Engineer: A lone phenylalanine stands among the valines and leucines of the binding site on our target, general secretion pathway protein GspB.

The target sequence is MILEVLVYSERASERLVFISGQKYVEGQRVDGKFVLEAITEEGALLSHEGQRLLLSPRLNPYRPAGRAR

The starting antibody Fv is VH: QVQLQQSGPGLVKPSQTLSLTCGISGDSISKKGQYWNWLRQSPSRGLEWLGRTDAYEGPDNDYAVSMKSRITINPDTSRNQFSLQLNSVTPEDTAVYYCARVDRKIFVRPNELFDVWGRGTLVTVSS VL: QSVLTQPPSASGTPGQRVTISCSGSSSIIGSRNANWYQQVPGKPPKLLIYYNELRQSGVSDRFSGSKSGTSASLAISGLQSEDEADYYCEAFDLSLGEAVFGGGTKLTVL

Structure prediction before any mutation:
């Protein structure tokens, strides 16, 4: 799963994510099994059978793939 | 509201160094996950991205391939500003120069979203 | 190095719908994002559309975006005189690791 877009807003109806090319809002299922519990400025919180996963924006997202750094 | 205030001379002679500063109000240069960018715009080449700095946990810079040999961007966290220096300028460097920010409430991979812009500074390179 | 190509001009009358195209190679536009900026003369660019279709906060729903293959489109419905501006597409070139911009389209409202 790759977090591609995260839009946070104080208005819950404006929050969204794109994960692996698919759009989701809070409460929807991701990959048929994870529940998207919350969209926050720190990332997308997913849960599955009591396990939690945070998909967070990468630090330095503009850093080119394949460049030495 | 976040605002970017640009300053610097508008006339530079060929072979000299172009130097500009972008001050930030309503935001912090050292916020995690933010990039602070310089761009320019000219009639002949349009809009061009020049480079960026990420000042979180120390400067981490990236420059356009065409600019790498001449460009420096420096964050100054104590003054909440960042600078552009472009060495050995020619008349082809004549452009309106902009500083710009990425809004951390919106993440797009790869992140190239310029949501807040300075007003622009026309820099003319002429003898 | 790939170039984003836009028509240099477009025009319409008030109330019409106009579309501005942006085309590039698959390494730029392919499965990746396109962003759109409006620039009123004498002002800096203003973000309108990001990730092909998402509208920036505060932007009228008269503005919409889409992508198909190596081409992106900005559409303006209900054209108004204040929409007269230059419009730029932008995308991230994965081979360069850099943002690249189209040449811009000057929109005239007749």
């Amino acid at each position: 799963m790759i977090l591609e877009v995260l839009v946070y807003s104080e208005r819950a109806s404006e929050r969204l994510v794109f994960i692996s090319g698919q759009k989701y809002v809070e409460g929807q299922r991701v990959d048929g099994k994870f529940v998207l519990e919350a969209i926050t400025e720190e990332g997308a919180l997913l849960s599955h059978e009591g396990q939690r996963l945070l998909l967070s924006p990468r630090l330095n997202p503009y850093r080119p793939a394949g460049r030495a750094r | 509201q976040v605002q970017l205030q640009q300053s610097g001379p508008g006339l530079v002679k060929p072979s000299q160094t172009l130097s500009l500063t972008c001050g930030i109000s309503g935001d912090s240069i050292s916020k995690k996950g933010q990039y602070w960018n310089w761009l320019r715009q000219s009639p002949s080449r349009g809009l061009e991205w020049l480079g960026r700095t990420d000042a979180y946990e120390g400067p981490d810079n990236d420059y356009a391939v065409s600019m790498k040999s001449r460009i420096t961007i420096n964050p100054d966290t104590s003054r909440n500003q960042f600078s552009l220096q472009l060495n050995s300028v020619t008349p082809e460097d004549t452009a309106v120069y902009y500083c710009a920010r990425v809004d951390r409430k919106i993440f797009v991979r790869p992140n190239e979203l310029f949501d807040v812009w300075g007003r622009g500074t026309l820099v003319t390179v002429s003898s | 190095q790939s170039v984003l190509t836009q028509p240099p001009s477009a025009s319409g009358t008030p109330g019409q719908r106009v579309t501005i195209s942006c085309s590039g190679s698959s390494s730029i536009i392919g499965s990746r994002n396109a962003n759109w900026y409006q620039q009123v003369p004498g002002k800096p660019p203003k973000l309108l559309i990001y990730y092909n279709e998402l509208r920036q906060s505060g932007v009228s729903d008269r503005f919409s975006g889409s992508k198909s293959g190596t081409s992106a489109s900005l559409a303006i419905s209900g054209l108004q005189s204040e929409d007269e501006a230059d419009y730029y597409c932008e995308a991230f070139d994965l081979s360069l690791g850099e943002a690249v911009f189209g040449g811009g389209t000057k929109l005239t409202v007749l």

How do they meet?

Analyst: Every structure and outcome here is a computed prediction, with no assay behind it. Numbering runs sequentially along each chain. Heavy CDR-H3 lies along a target strand, making backbone hydrogen bonds to its Glu4, Leu6 and Tyr8. The light chain covers target Val5, Val7, Leu16 and that phenylalanine, Phe18. Salt bridges reach target Glu41, Arg63, Arg67 and Arg69.

Engineer: True or false: heavy Arg104→Ala + Phe107→Arg would favor binding over the start, our incumbent.

Analyst: False; predicted binding drops. In CDR-H3, heavy Arg104 pairs with target Glu41, while heavy Phe107 rests against target Leu3 through Leu6 and Pro57. The mutant has no reliable pose, and either loss could be responsible.

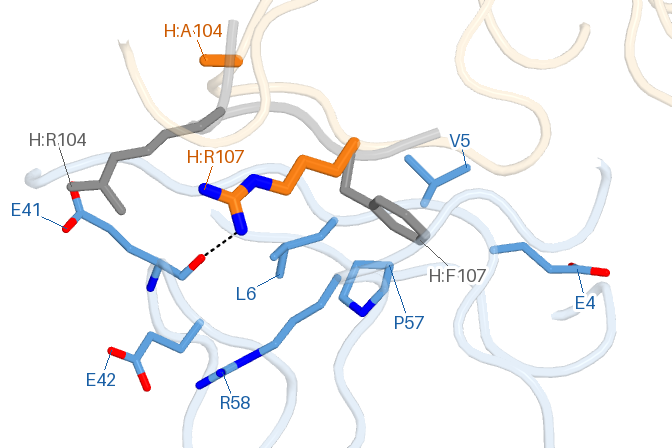
Heavy Arg104→Ala + Phe107→Arg, with old side chains gray, new ones orange, and target residues including Leu6, Glu41 and Pro57 blue. Each close-up shows one of several predicted models, with close polar atoms joined by dashes; the text follows the consensus of the predictions, so the two can differ.

Engineer: Does heavy Arg52→Phe + Val108→Arg do anything to binding?

Analyst: Yes, it weakens predicted binding. Heavy Arg52 in CDR-H2 has no lasting target contact, whereas heavy Val108 meets target Val5. A long, charged side chain may suit that nonpolar spot poorly, but the mutant's placement is uncertain and neither mutation is isolated.

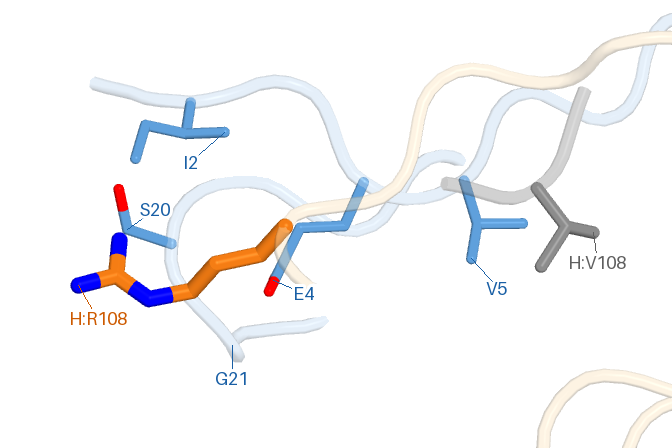
Heavy Val108→Arg, laid onto the earlier pose, near target Ile2, Glu4 and Val5.

Engineer: How does light Tyr50→Arg compare with the incumbent?

Analyst: It probably underperforms by a wide margin. This framework tyrosine lies against target Val7. No dependable pose emerges with arginine, so I can only infer that the valine needs a ring beside it more than a charge.

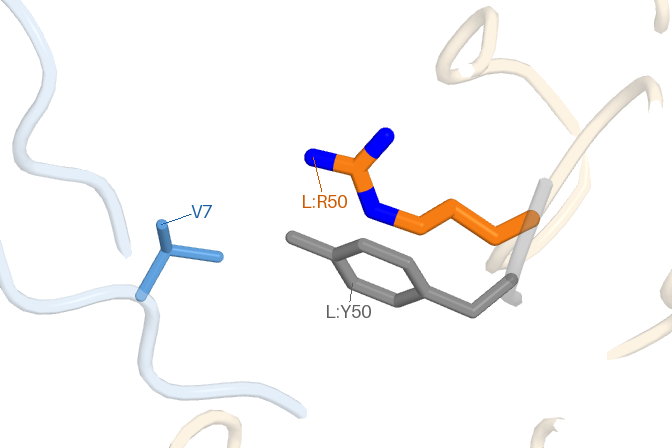
Light Tyr50→Arg beside target Val7.

Engineer: Is it true that heavy Tyr35→Glu would leave binding unaffected?

Analyst: Yes, predicted binding is essentially unchanged, and the incumbent stays. The CDR-H1 tyrosine only grazes target Arg63, while glutamate forms a salt bridge with it. The pose shifts and further bridges appear, perhaps gaining no more than it costs to pull those charges from water.

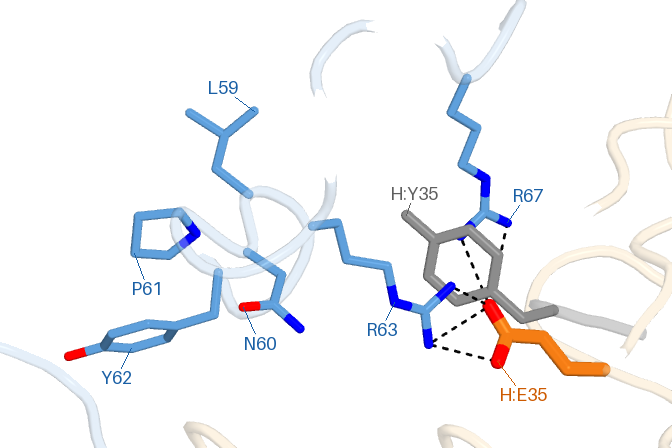
Heavy Tyr35→Glu near target Tyr62, Arg63 and Arg67.

Engineer: True or false: heavy Lys105→Tyr would favor binding.

Analyst: False; it is expected to disfavor binding. Heavy Lys105 bonds backbone to backbone with target Tyr8. Tyrosine could in principle do likewise, but the mutant cannot be placed with confidence, leaving the drop unexplained.

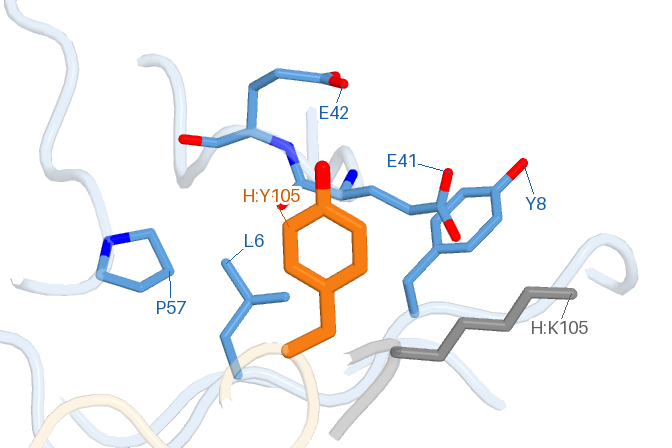
Heavy Lys105→Tyr, laid onto the earlier pose, near target Tyr8, Glu41 and Glu42.

Engineer: Does heavy Phe107→Leu change binding at all?

Analyst: Yes, modelled binding weakens. Leucine is nonpolar too, but may be too small to span the target surface from Leu3 to Pro57 as the ring does. There is no trustworthy pose to confirm that.

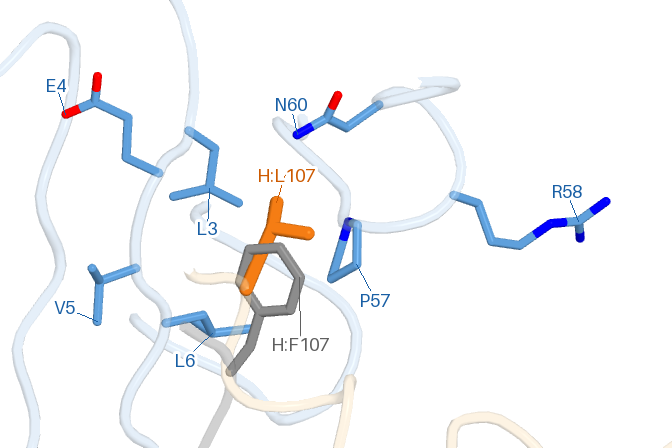
Heavy Phe107→Leu near target Leu3, Leu6 and Pro57.

Engineer: Evaluate heavy Phe107→Trp against the incumbent.

Analyst: It probably outperforms it, and becomes the new incumbent. Tryptophan keeps the contacts with target Leu3, Glu4, Val5 and Pro57. It stops packing against target Leu6 but retains their backbone bond. With no new partners, the gain plausibly comes from a broader ring covering this surface better.

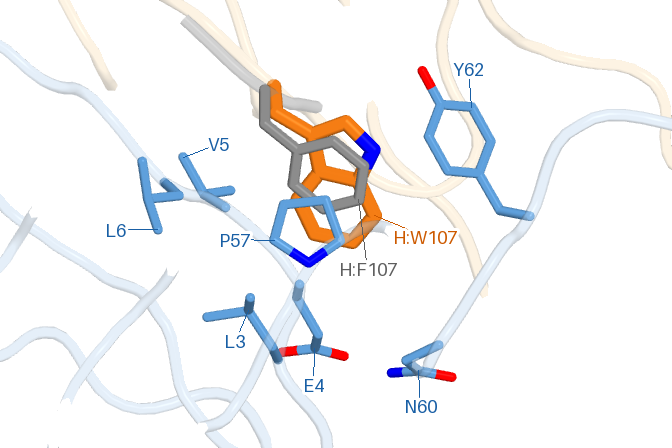
Heavy Phe107→Trp near target Leu3, Val5 and Pro57.

Engineer: Would heavy Arg109→Lys leave binding unaffected?

Analyst: No, predicted binding falls. In the incumbent, heavy Arg109 leans on target Glu4 and Tyr62. Lysine keeps the packing and backbone bond with Glu4 but loses Tyr62, and light Phe92 parts from target Pro64. Since the charge is unchanged, arginine's reach and flat tip may be what count.

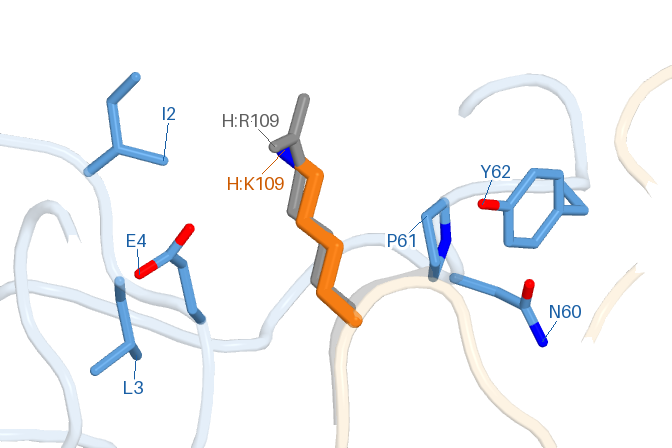
Heavy Arg109→Lys near target Ile2, Glu4 and Tyr62.

Engineer: True or false: heavy Trp107→Arg + light Arg32→Lys would favor binding.

Analyst: False; computed binding declines. Heavy Arg107 keeps the backbone bond and touches target Leu6 and Pro57, but gives up Leu3, Glu4 and Val5. Light position 32, in CDR-L1, has no stable target contact either way. I suspect the lost ring, though this pair cannot establish that.

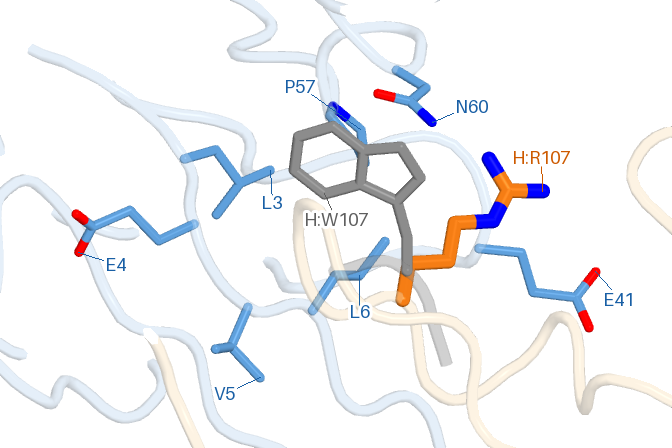
Heavy Trp107→Arg near target Leu3, Leu6 and Pro57.

Engineer: Does light Gly97→Gln do anything?

Analyst: Yes, it strengthens predicted binding and joins heavy Trp107 in the incumbent. This CDR-L3 position goes from brushing target Pro64 to brushing target Tyr62. Elsewhere, heavy Arg104 gains a salt bridge to target Glu42, and light Phe92 leaves target Pro64. With so little direct contact, the benefit may be indirect.

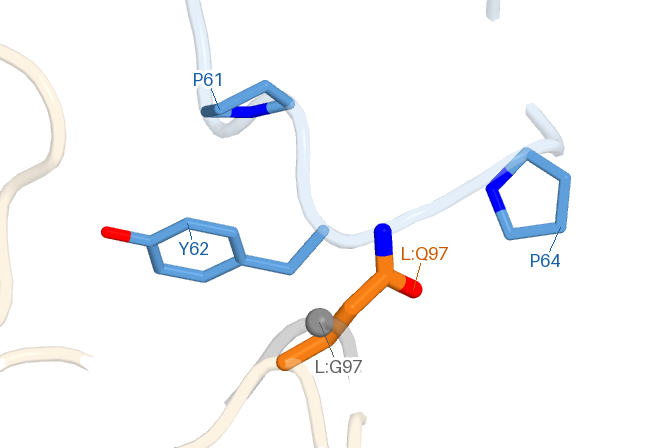
Light Gly97→Gln near target Pro61, Tyr62 and Pro64.

Engineer: How does heavy Trp107→Arg alone compare with this incumbent?

Analyst: It probably underperforms badly. Arginine again trades target Leu3, Glu4 and Val5 for packing against Leu6, and the pose moves. The backbone bond survives and heavy Asp60 gains a salt bridge to target Arg67, but apparently neither replaces the ring's broad nonpolar face.

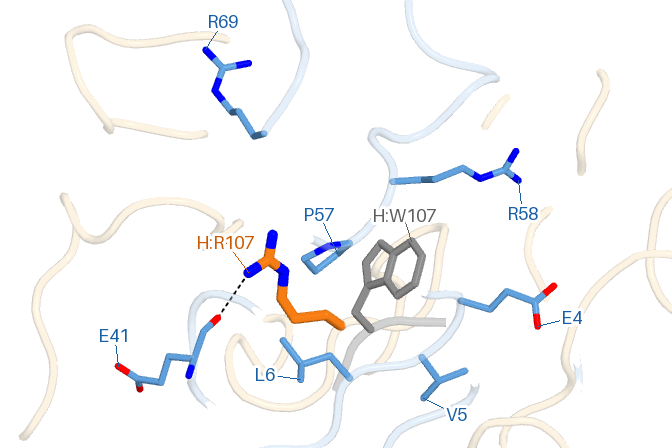
Heavy Trp107→Arg near target Val5, Leu6 and Pro57.

Engineer: Is binding indifferent to heavy Trp107→Leu?

Analyst: No, it is predicted to drop sharply. Tryptophan's fit against the target strand and Pro57 gives way to an unresolved pose. Leucine now trails both aromatic residues, suggesting that this position needs size and flatness as well as hydrophobicity.

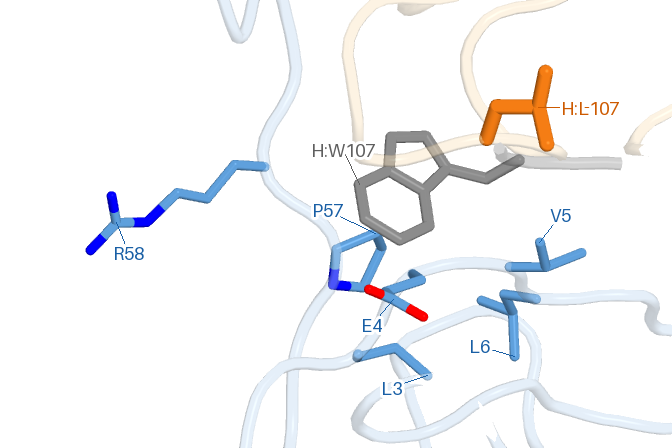
Heavy Trp107→Leu near target Leu3, Val5 and Pro57.

Engineer: True or false: heavy Pro110→Trp + light Tyr51→Ile would favor binding.

Analyst: False; modelled binding is weaker. Heavy Pro110 in CDR-H3 sits against target Tyr62, whereas tryptophan only skims target Pro61. Light Tyr51 in CDR-L2 spans target Val5 and Phe18, and isoleucine reaches only Val5. The pose also shifts, separating heavy Val108 from target Val5. Either mutation could be at fault.

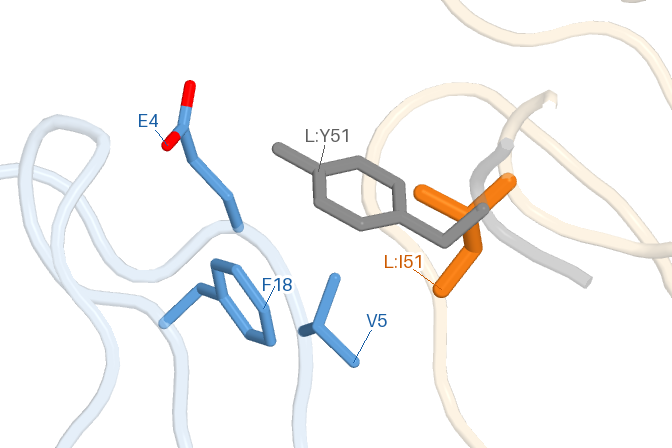
Light Tyr51→Ile near target Glu4, Val5 and Phe18.

Engineer: Does light Gln97→Phe make any difference?

Analyst: Yes, it weakens predicted binding. Phenylalanine lies against target Tyr62, Arg63, Pro64 and Arg67, much more contact than glutamine makes. However, light Phe92 loses target Tyr62, and heavy Lys32 approaches the like-charged target Arg58. Those costs may outweigh the added packing.

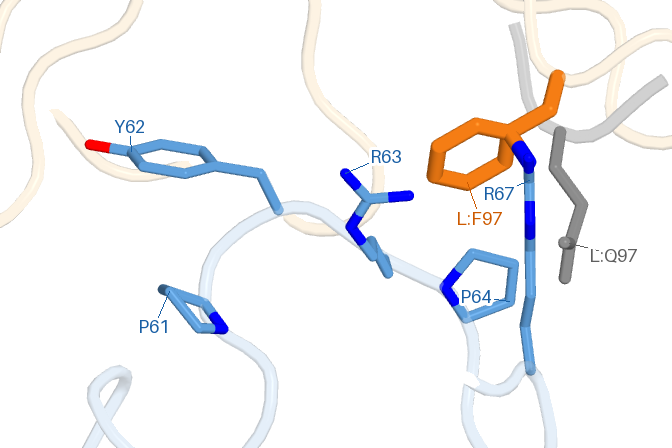
Light Gln97→Phe near target Tyr62, Arg63, Pro64 and Arg67.

Engineer: Weigh heavy Asp54→Glu + Ile106→Ala against the incumbent.

Analyst: It probably falls far short. Heavy position 54 in CDR-H2 has no persistent target contact before or after. Heavy Ile106 presses against target Val7, while alanine hardly reaches target Leu6 and Val7, and the pose changes. Lost nonpolar cover is a plausible cause, although the mutations are not separated.

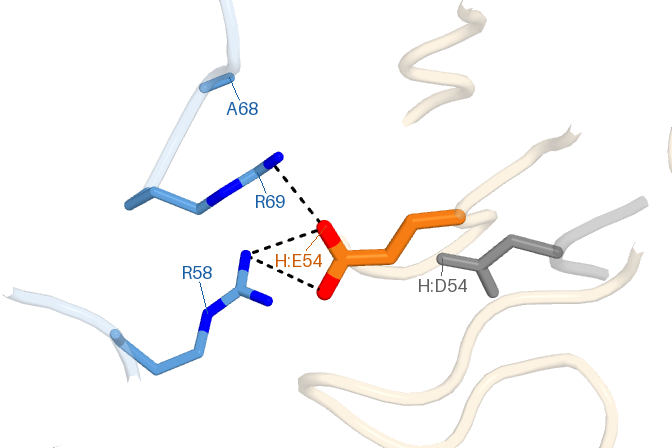
Heavy Asp54→Glu with target Arg58, Ala68 and Arg69.

Engineer: Is it true that light Tyr51→Lys would leave binding unaffected?

Analyst: No, expected binding drops. Lysine keeps target Val5 but loses Phe18, as isoleucine does, and the pose shifts. Heavy Asp60 gains a salt bridge to target Arg67 without rescuing the design. This single mutation suggests that the ring-to-ring contact matters.

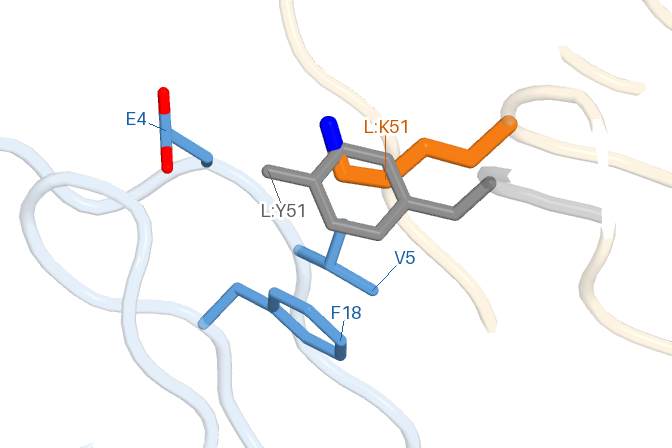
Light Tyr51→Lys near target Glu4, Val5 and Phe18.

Engineer: True or false: heavy Pro110→Phe + light Gly30→Ala would favor binding.

Analyst: True; predicted binding rises greatly, making this the incumbent. Heavy Phe110 gives up proline's contact with target Tyr62, and neither it nor light position 30 in CDR-L1 engages the target steadily. Heavy Arg104 also loses target Glu42, and heavy Lys105 loses target Glu41. The contacts do not explain the gain. Replacing proline or glycine could alter loop shape, but neither mutation can take the credit alone.

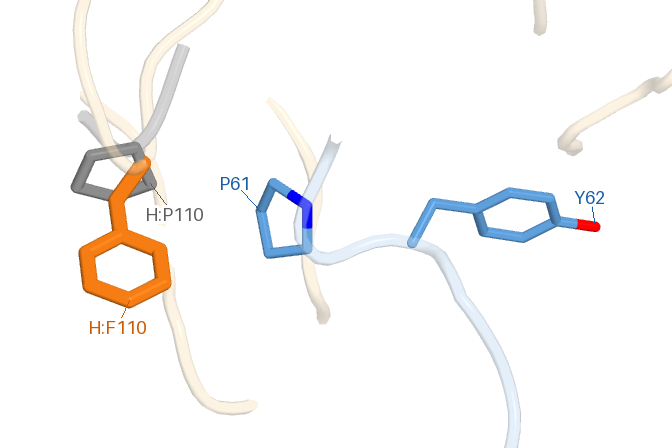
Heavy Pro110→Phe with target Pro61 and Tyr62.

Engineer: Which design is best overall?

Analyst: The one carrying heavy Phe107→Trp + heavy Pro110→Phe + light Gly30→Ala + light Gly97→Gln. It is predicted to bind far better than the start, with a confidently modelled interface.

Its sequence is VH: QVQLQQSGPGLVKPSQTLSLTCGISGDSISKKGQYWNWLRQSPSRGLEWLGRTDAYEGPDNDYAVSMKSRITINPDTSRNQFSLQLNSVTPEDTAVYYCARVDRKIWVRFNELFDVWGRGTLVTVSS VL: QSVLTQPPSASGTPGQRVTISCSGSSSIIASRNANWYQQVPGKPPKLLIYYNELRQSGVSDRFSGSKSGTSASLAISGLQSEDEADYYCEAFDLSLQEAVFGGGTKLTVL

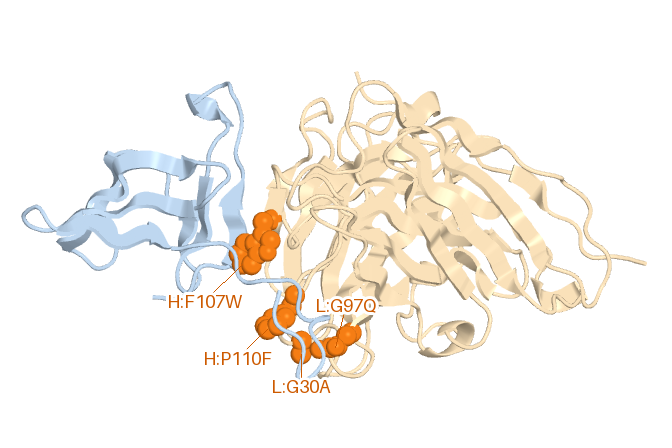
The whole final complex, with the target pale blue, the binder pale orange and side chains that differ from the start as orange spheres.

Engineer: What does this target want from a binder?

Analyst: The predictions favor a CDR-H3 whose backbone pairs with the target strand through heavy Lys105, Trp107 and Arg109. Heavy position 107 needs a broad aromatic side chain, with tryptophan ahead of phenylalanine. Nonpolar heavy Ile106 and aromatic light Tyr50 cover target Val7, heavy Val108 and light Tyr51 cover target Val5, and light Tyr51 and Leu54 meet target Phe18. Around that core, heavy Arg104 pairs with target Glu41, and heavy Asp60 with target Arg67. Light Gln97 is favored too, as is heavy Phe110 together with light Ala30, despite little direct contact.

The predictions disfavor leucine or arginine at heavy 107, positive charges replacing light Tyr50 or Tyr51, tyrosine at heavy 105, lysine at heavy 109 and phenylalanine at light 97. They reward preserving the strand pairing and its aromatic cover, while extra salt bridges or packing at the rim bring no assured gain.